Researcher: The target is the mandelate racemase/muconate lactonizing enzyme N-terminal domain-containing protein from a Dehalococcoidia bacterium.

Target sequence: MKIASVKAVYPKYENTVPSWRTHLWQIVVRIETDTGQTGWGFGGGGKAAVEIVNGHFSEILVGRPLNSLSDISEIWDYLYTESIPYGRKGIAIMALSGIDLSLYDILGKAEKKTSS

Starting minibinder: QGLNFLLFARFLRLLLSGKLDGKEARKAFKLAKAMTELVESIWKKYEEQQADKDDDDDDDYVIVDASIQNKLNEFHDLFYDFLAEFLDERRRQ

Here is the predicted structure of the unmutated complex.
Amino acid sequence: MKIASVKAVYPKYENTVPSWRTHLWQIVVRIETDTGQTGWGFGGGGKAAVEIVNGHFSEILVGRPLNSLSDISEIWDYLYTESIPYGRKGIAIMALSGIDLSLYDILGKAEKKTSS
Amino acid sequence: QGLNFLLFARFLRLLLSGKLDGKEARKAFKLAKAMTELVESIWKKYEEQQADKDDDDDDDYVIVDASIQNKLNEFHDLFYDFLAEFLDERRRQ
Repeated sequence: MKIASVKAVYPKYENTVPSWRTHLWQIVVRIETDTGQTGWGFGGGGKAAVEIVNGHFSEILVGRPLNSLSDISEIWDYLYTESIPYGRKGIAIMALSGIDLSLYDILGKAEKKTSS
Repeated sequence: QGLNFLLFARFLRLLLSGKLDGKEARKAFKLAKAMTELVESIWKKYEEQQADKDDDDDDDYVIVDASIQNKLNEFHDLFYDFLAEFLDERRRQ
């Protein structure tokens, strides 16, 4: 199967005073495959990480194969390398965790369907 | 918070590679299901709010309530309980 779409959304609490301490600084990621599988993941970095996922990382991911754990490792290594200009230990790594979890979710669902 | 999700992803890799025993695998599977259901419920809320927008307000966010925060806290607690139990078992082996 191949990655067909990638999107992130920022969850925000209603009625919170605007502050970095009252925001979750989390993102929610949906990845869809050409076979109709959907994967869900959590990441961090807030609205800035949403922009990284929906723009830069989405462009890289769409069309890539997703059939094994090695494919997930290759995706991680490539995105990590491509995100170096954003800075180390930053928002890009938090965005990557959401993608990583989404990919594992897809692969786990696909494996259960074939093995059960 | 992002670091915690990286650790969880490593456990999912162990589950999919068959490195977890039956008890560990069932607990990791339960956690994966809980995460998936929570994320999906947040996404459904996002879709509802997109349908209610009047204008071209193009925010990539969703307004969530305290019930979602409670579920996030519960998942976080379940994950750390699993992690502590997993490390204890591995040290005894």

Modeller: Every structure and effect described here is computed rather than measured.

Researcher: Suppose the binder gets Tyr46Arg/Ile63Lys/Leu72Gly. Would that be an upgrade for binding?

Modeller: No, a predicted downgrade. In the binder's second helix, Tyr46 hydrogen-bonds to target Lys7 and lies against it and Val9; arginine keeps only Val9. On the binder's strand, Lys63 loses isoleucine's contact with target Lys12, and in the third helix Gly72 has no side chain to reach target Phe42. Two new positive charges near target lysines may add to the cost.

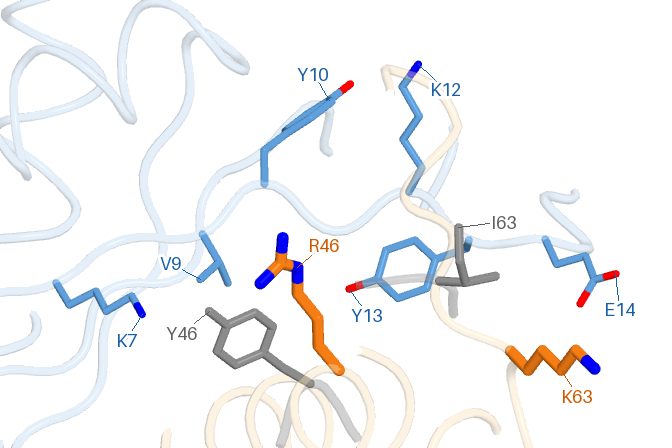
Tyr46Arg and Ile63Lys near target Lys7, Val9, Lys12 and Glu14, with old side chains gray, new ones orange and target residues blue. Throughout, dashed lines are the polar contacts of just the one model drawn; the discussion ignores those that don't recur across predictions.

Researcher: Would Phe8Val/Val64Phe/Leu72Val be a step backward?

Modeller: No, in the prediction it's more like standing still, so the baseline stays. The pose shifts, and Val8 in the first helix touches target Phe42 as well as Leu101. Phe64 trades target Pro11 and a backbone bond to Lys12 for Val17, while Val72 makes no lasting contact. Gains and losses may cancel.

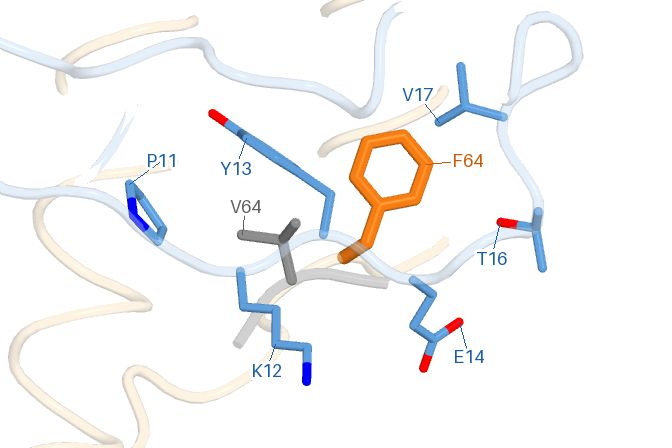
Val64Phe beside the target stretch from Pro11 to Val17.

Researcher: Does Gln1Thr/Ala9Trp/Asp59Tyr bind less or more avidly than the baseline?

Modeller: Less avidly, by prediction. Binder Ala9 sits against target Leu101 and Tyr104. Tryptophan keeps only Leu101, and the pose moves, costing neighbouring first-helix contacts, which suggests it is too bulky. In the binder's loop, Tyr59 exchanges a salt bridge with target Lys47 for a backbone hydrogen bond to Lys7. Position 1 hardly engages either way.

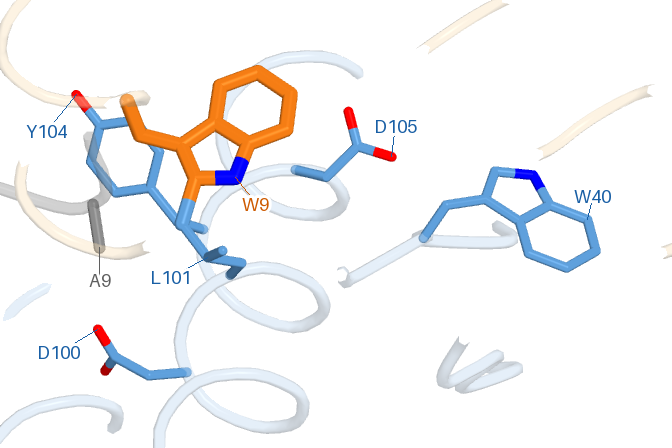
Ala9Trp near target Leu101, Tyr104 and Asp105.

Researcher: Gly2Pro/Asp58Glu/Gln69Met would impair recognition of the target. True?

Modeller: Not true; predicted recognition improves, and this becomes the baseline. Loop residue Asp58 has no stable partner, whereas the longer glutamate forms a salt bridge with target Lys7. Binder Asp60 also takes over target Lys47 from Asp59. In the third helix, Met69 still rests on target Tyr13, without glutamine's hydrogen bond, and Pro2 makes no lasting contact. The new bridge is a plausible contributor, but no swap is isolated.

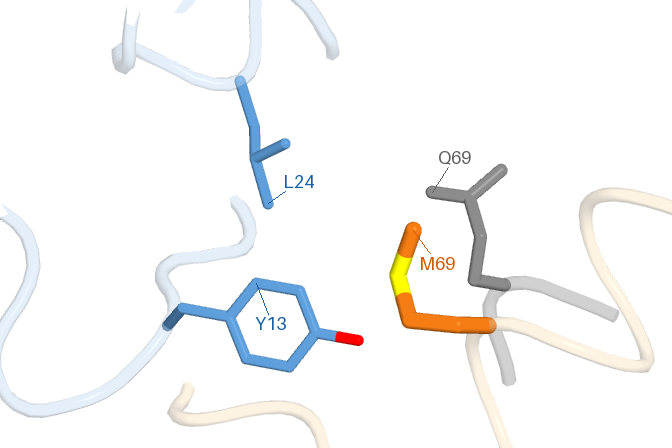
Gln69Met beside target Tyr13 and Leu24.

Researcher: With Glu40Asp/Tyr61Ser/Leu72Gln, would the binder lose grip?

Modeller: Yes, its modelled grip loosens. Asp40 in the second helix still touches target Trp40, and Ser61 on the strand still touches target Tyr10 and Lys12, though with less surface to offer. Gln72 keeps target Phe42 and adds hydrogen bonds to Tyr13 and Gln26. Those may not repay the loss of binder Glu58's salt bridge and some second-helix packing.

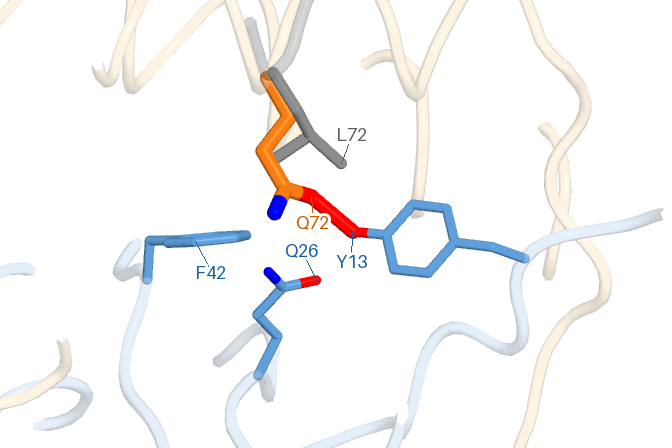
Leu72Gln among target Tyr13, Gln26 and Phe42.

Researcher: True or false: with Phe5His/Phe8Tyr/Glu40Asp, the binder no longer binds as well as the baseline.

Modeller: True, it is predicted to bind less well. In the first helix, His5 hydrogen-bonds to the backbone of target Gly43 but gives up phenylalanine's contact with Leu101. Tyr8 keeps that leucine, while the shorter Asp40 lets go of target Trp40. Binder Ala9 and Leu12 both lose target Tyr104, so the helix may be less well seated.

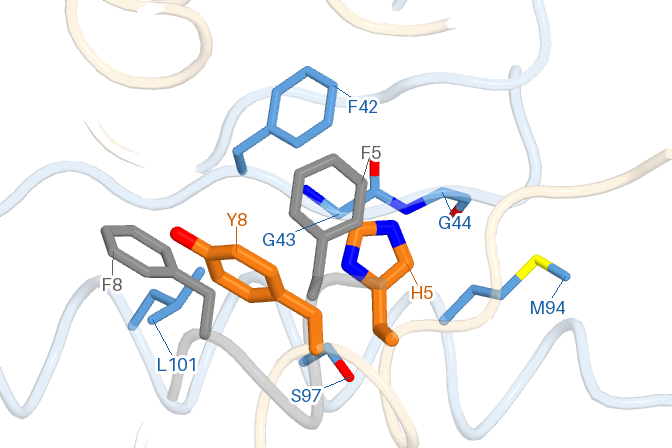
Phe5His and Phe8Tyr near target Phe42, Gly43, Met94 and Leu101.

Researcher: Would Thr36Arg/Glu40Leu/Val64Trp be an upgrade?

Modeller: No, the prediction is a downgrade. In the second helix, Thr36 touches target Trp40 and hydrogen-bonds to Asp105. Arginine makes a salt bridge to that aspartate, but leaves the tryptophan and approaches the like-charged target Lys109. Leu40 keeps target Trp40. Trp64 gains target Tyr13 as binder Met69 loses it, so the large ring may simply displace a neighbour.

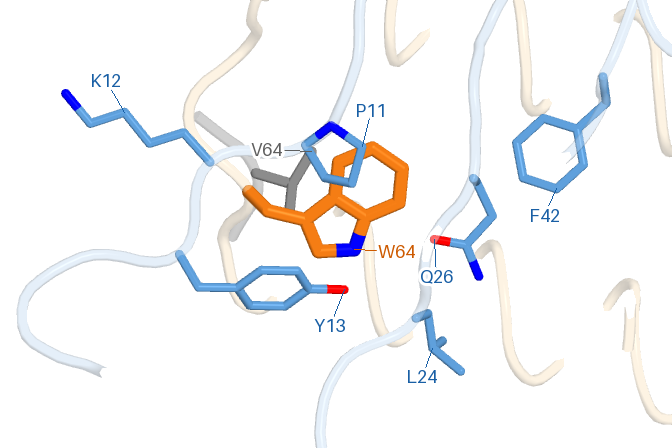
Val64Trp near target Pro11, Lys12 and Tyr13.

Researcher: Is Phe5Leu/Arg13Thr/Val62Glu a step backward?

Modeller: Yes, predicted binding worsens, and the pose changes. Leu5 loses target Phe42 and Leu101. In the same helix, Thr13 hydrogen-bonds to target Tyr104 but lacks arginine's reach to Leu69 and Ser73. Binder Val62 pairs its backbone with target Tyr10 and Lys12, like an extra strand in a sheet. Glutamate, generally less suited to strands, loses both bonds.

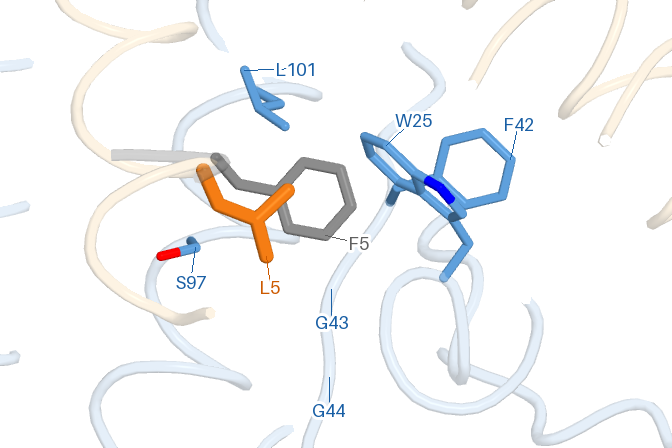
Phe5Leu near target Trp25, Phe42, Gly43 and Ser97.

Researcher: Does Phe5Tyr/Ala9Tyr/Val62Glu bind less or more avidly?

Modeller: The computed answer is less avidly. In a shifted pose, Tyr5 leaves target Phe42 and hydrogen-bonds to Ser97, while Tyr9 leaves target Tyr104 and bonds to Asp100. Glu62 again loses the strand pairing and only grazes target Lys12. New side-chain bonds apparently don't compensate for a displaced helix and strand.

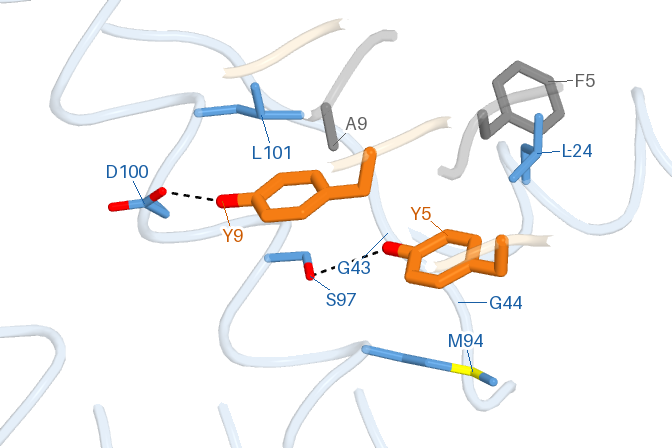
Phe5Tyr and Ala9Tyr near target Leu24, Ser97, Asp100 and Leu101, with the old binder laid onto the new pose.

Researcher: Arg13Glu/Asp60Glu/Val62Ala would impair recognition. True?

Modeller: True, recognition is expected to suffer. Glu13 keeps only target Tyr104, losing Leu69 and Ser73. In the loop, Glu60 gains a hydrogen bond to target Asn54 but loses the Lys47 salt bridge and remains near the negative Glu51. Ala62 preserves the backbone pairing yet no longer covers target Pro11. Any of these losses could matter.

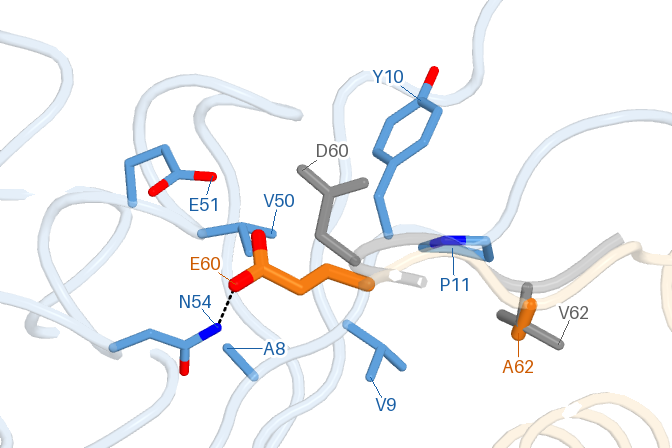
Asp60Glu and Val62Ala near target Tyr10, Pro11, Val50, Glu51 and Asn54.

Researcher: Would Ile42Phe/Ile63Glu/Ala66Trp loosen the grip?

Modeller: Yes, greatly, in the prediction. Phenylalanine at binder position 42 extends from target Val28 to Val9 and Pro11, but binder Met35 and Val39, in the same second helix, each lose a contact, perhaps through crowding. Glu63 replaces isoleucine's packing on target Lys12 and Glu14 with a likely repulsion from that glutamate. Trp66, in the third helix, only brushes target Thr16.

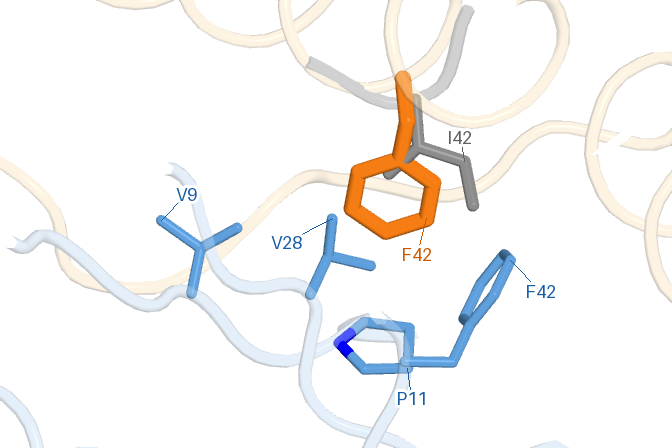
Ile42Phe among target Val9, Pro11, Val28 and Phe42.

Researcher: True or false: Ala9Ile/Thr36Val/Ile63Trp binds less well than the baseline.

Modeller: True, as predicted binding goes. Ile9 reaches target Trp76, Ser97 and Asp100 but leaves Tyr104. Val36 resembles threonine in shape but lacks the hydroxyl that bonds to target Asp105. Trp63 keeps isoleucine's partners. The binder's loop also loses its salt bridges to target Lys7 and Lys47, so lost polar contacts may outweigh the added packing.

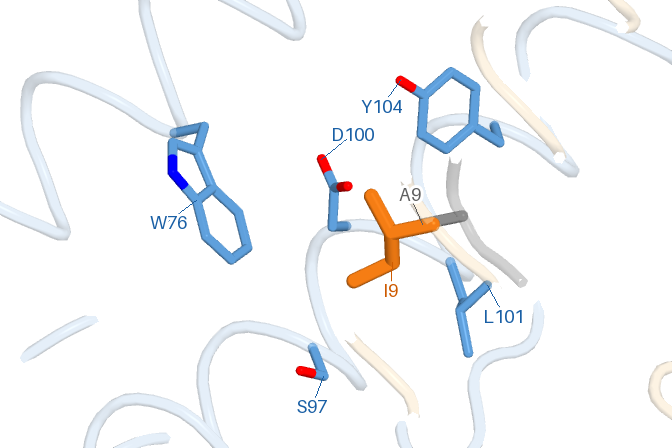
Ala9Ile among target Trp76, Ser97, Asp100, Leu101 and Tyr104.

Researcher: Suppose the swaps are Thr36Lys/Asp60Phe/Leu72Ser. An upgrade?

Modeller: No, a severe predicted downgrade. The complex can't be placed reliably, so there are no new contacts to interpret. The swaps remove the hydroxyl that bonds to target Asp105, the charge that pairs with target Lys47 and the leucine that covers target Phe42. Disturbing three separate patches may be too much.

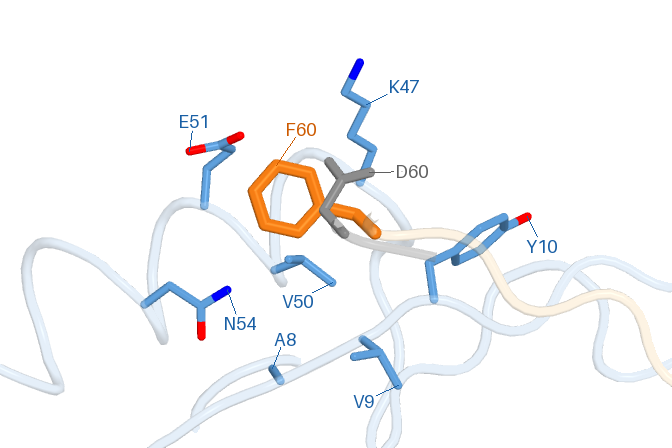
Asp60Phe with target Tyr10, Lys47, Val50 and Glu51.

Researcher: Would Met35Phe/Ile42Trp/Trp43Val be a step backward?

Modeller: Yes, a long one for predicted binding. Binder Trp43 spreads from the second helix across the target's sheet, touching Lys7, Ala8, Val9, Val28, Arg30 and Trp40. Valine retains only the last. Binder Trp42 picks up target Pro11, Trp40 and Phe42, and Phe35 keeps methionine's partners, but I suspect neither replaces that broad cover.

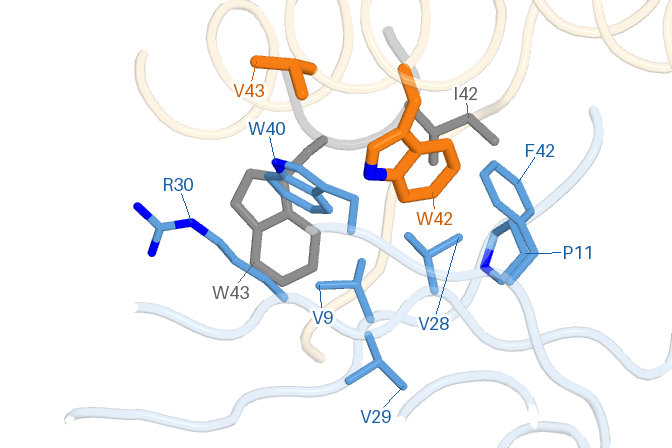
Trp43Val and Ile42Trp near target Val9, Pro11, Val28, Arg30 and Trp40.

Researcher: Does Phe5Tyr/Leu12Met/Leu16Phe bind less or more avidly?

Modeller: More avidly, according to the prediction, so it becomes the baseline. All three are in the first helix. Tyr5 keeps target Phe42 and Gly43, gives up Leu101, and uses its hydroxyl to bond to Gln26. Met12 retains target Leu101 and Tyr104. Phe16 extends beyond target Leu69 and Tyr104 to Leu107 and Gly108, where the missing side chain plausibly leaves room for a ring. Tyr5 also appears in a weaker variant, so its value may depend on its neighbours.

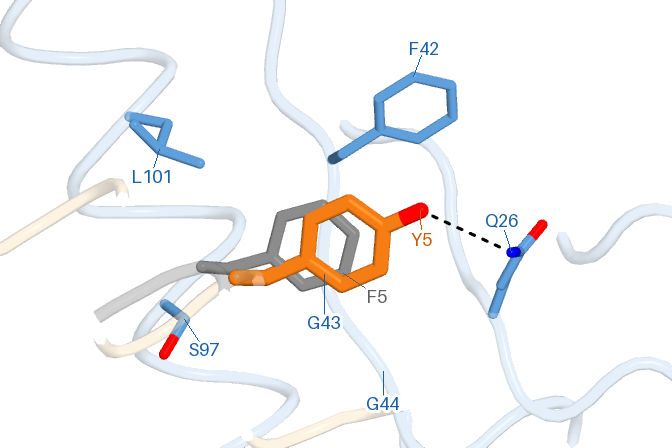
Phe5Tyr near target Gln26, Phe42 and Gly43.

Researcher: Met12Phe/Phe16Ile/Glu40Ile would impair recognition. True?

Modeller: True, predicted recognition is impaired. Phe12 and Ile40 keep the partners of the residues they replace, but Ile16 no longer reaches target Leu107 and Gly108. That fits the idea that a ring fills this spot better, although the binder's second helix sheds several contacts too.

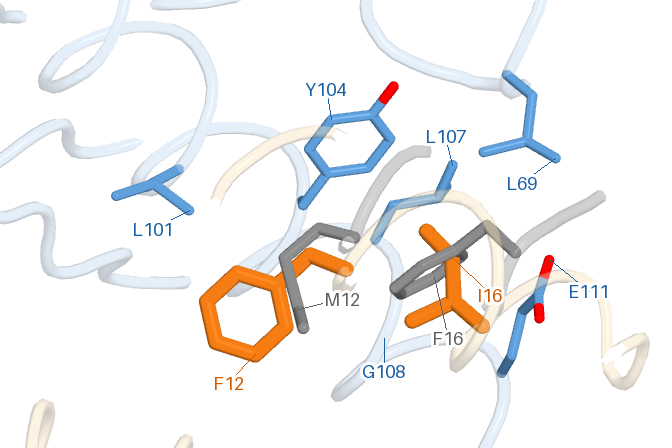
Phe16Ile and Met12Phe near target Leu69, Leu101, Tyr104, Leu107 and Gly108.

Researcher: Would the binder lose grip with Ala9Tyr/Arg13Tyr/Trp43Asp?

Modeller: Yes, its computed grip loosens drastically. Asp43 hydrogen-bonds to target Trp40 but abandons the rest of the sheet patch. Tyr9 trades target Leu101 for Trp76, and binder Tyr13 moves from target Tyr104 to Leu69. The pose shifts, and binder Tyr5 and Met35 both leave target Phe42. Losing the tryptophan again looks costly, though the bulk at position 9 may share the blame.

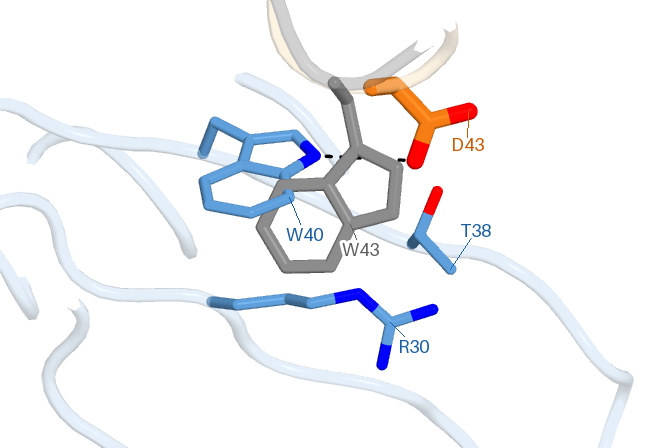
Trp43Asp near target Arg30, Thr38 and Trp40, with the old binder laid onto the new pose.

Researcher: True or false: Arg13Tyr/Thr36Arg/Ile63Val no longer binds as well as the baseline.

Modeller: False; it is predicted to bind about as well, and the baseline stays. Binder Tyr13 again exchanges target Tyr104 for Leu69. Arg36 leaves target Trp40 and forms a salt bridge with Asp105, close to the like-charged Lys109. Val63 keeps target Glu14 but loses Lys12. These positions seem to allow some trading, so tyrosine at 13 is unlikely to explain the previous trial's large drop alone.

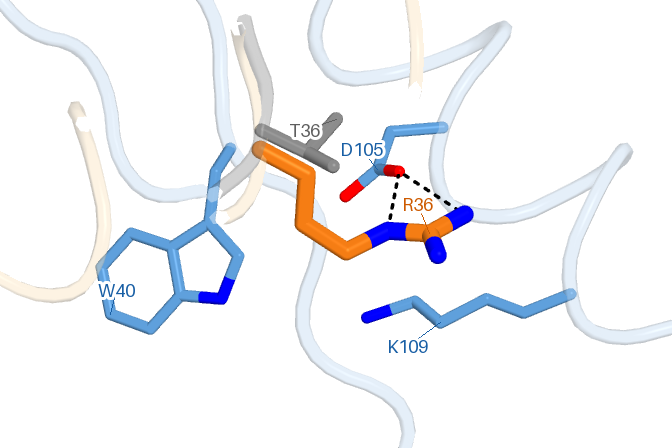
Thr36Arg near target Trp40, Asp105 and Lys109.

Researcher: Which design comes out best?

Modeller: The one carrying Gly2Pro/Asp58Glu/Gln69Met and Phe5Tyr/Leu12Met/Leu16Phe. Its interface is confidently modelled, and it is predicted to bind far better than the start.

Final sequence: QPLNYLLFARFMRLLFSGKLDGKEARKAFKLAKAMTELVESIWKKYEEQQADKDDDDEDDYVIVDASIMNKLNEFHDLFYDFLAEFLDERRRQ

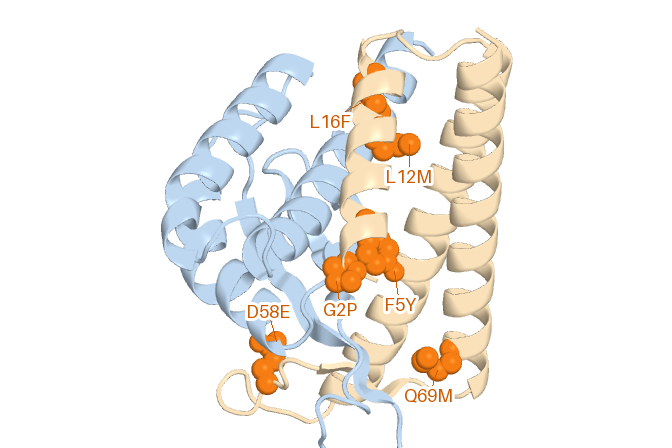
The whole final complex, with the target pale blue, the binder pale orange and side chains that differ from the start as orange spheres.

Researcher: What does this target want from a binder?

Modeller: The predictions favor two largely nonpolar helices, plus a strand paired with the target's sheet. In the binder's first helix, they favor an aromatic ring at 5 against target Phe42, a small alanine at 9 by target Leu101, methionine at 12 on target Tyr104, and phenylalanine at 16 reaching target Leu107 and Gly108.

In the second helix, they favor Trp43 spanning the sheet, supported by Met35, Val39, a modestly sized Ile42 and Tyr46. The binder's acidic Glu58 and Asp60 meet target Lys7 and Lys47, while Val62 and Val64 pair with the target backbone between Tyr10 and Glu14.

They disfavor a small replacement for binder Trp43, bulk at 9 or 42, glutamate at 62, and charged residues at 63. Every trial combines swaps, so these preferences are inferred from groups of changes, and real binding remains unknown.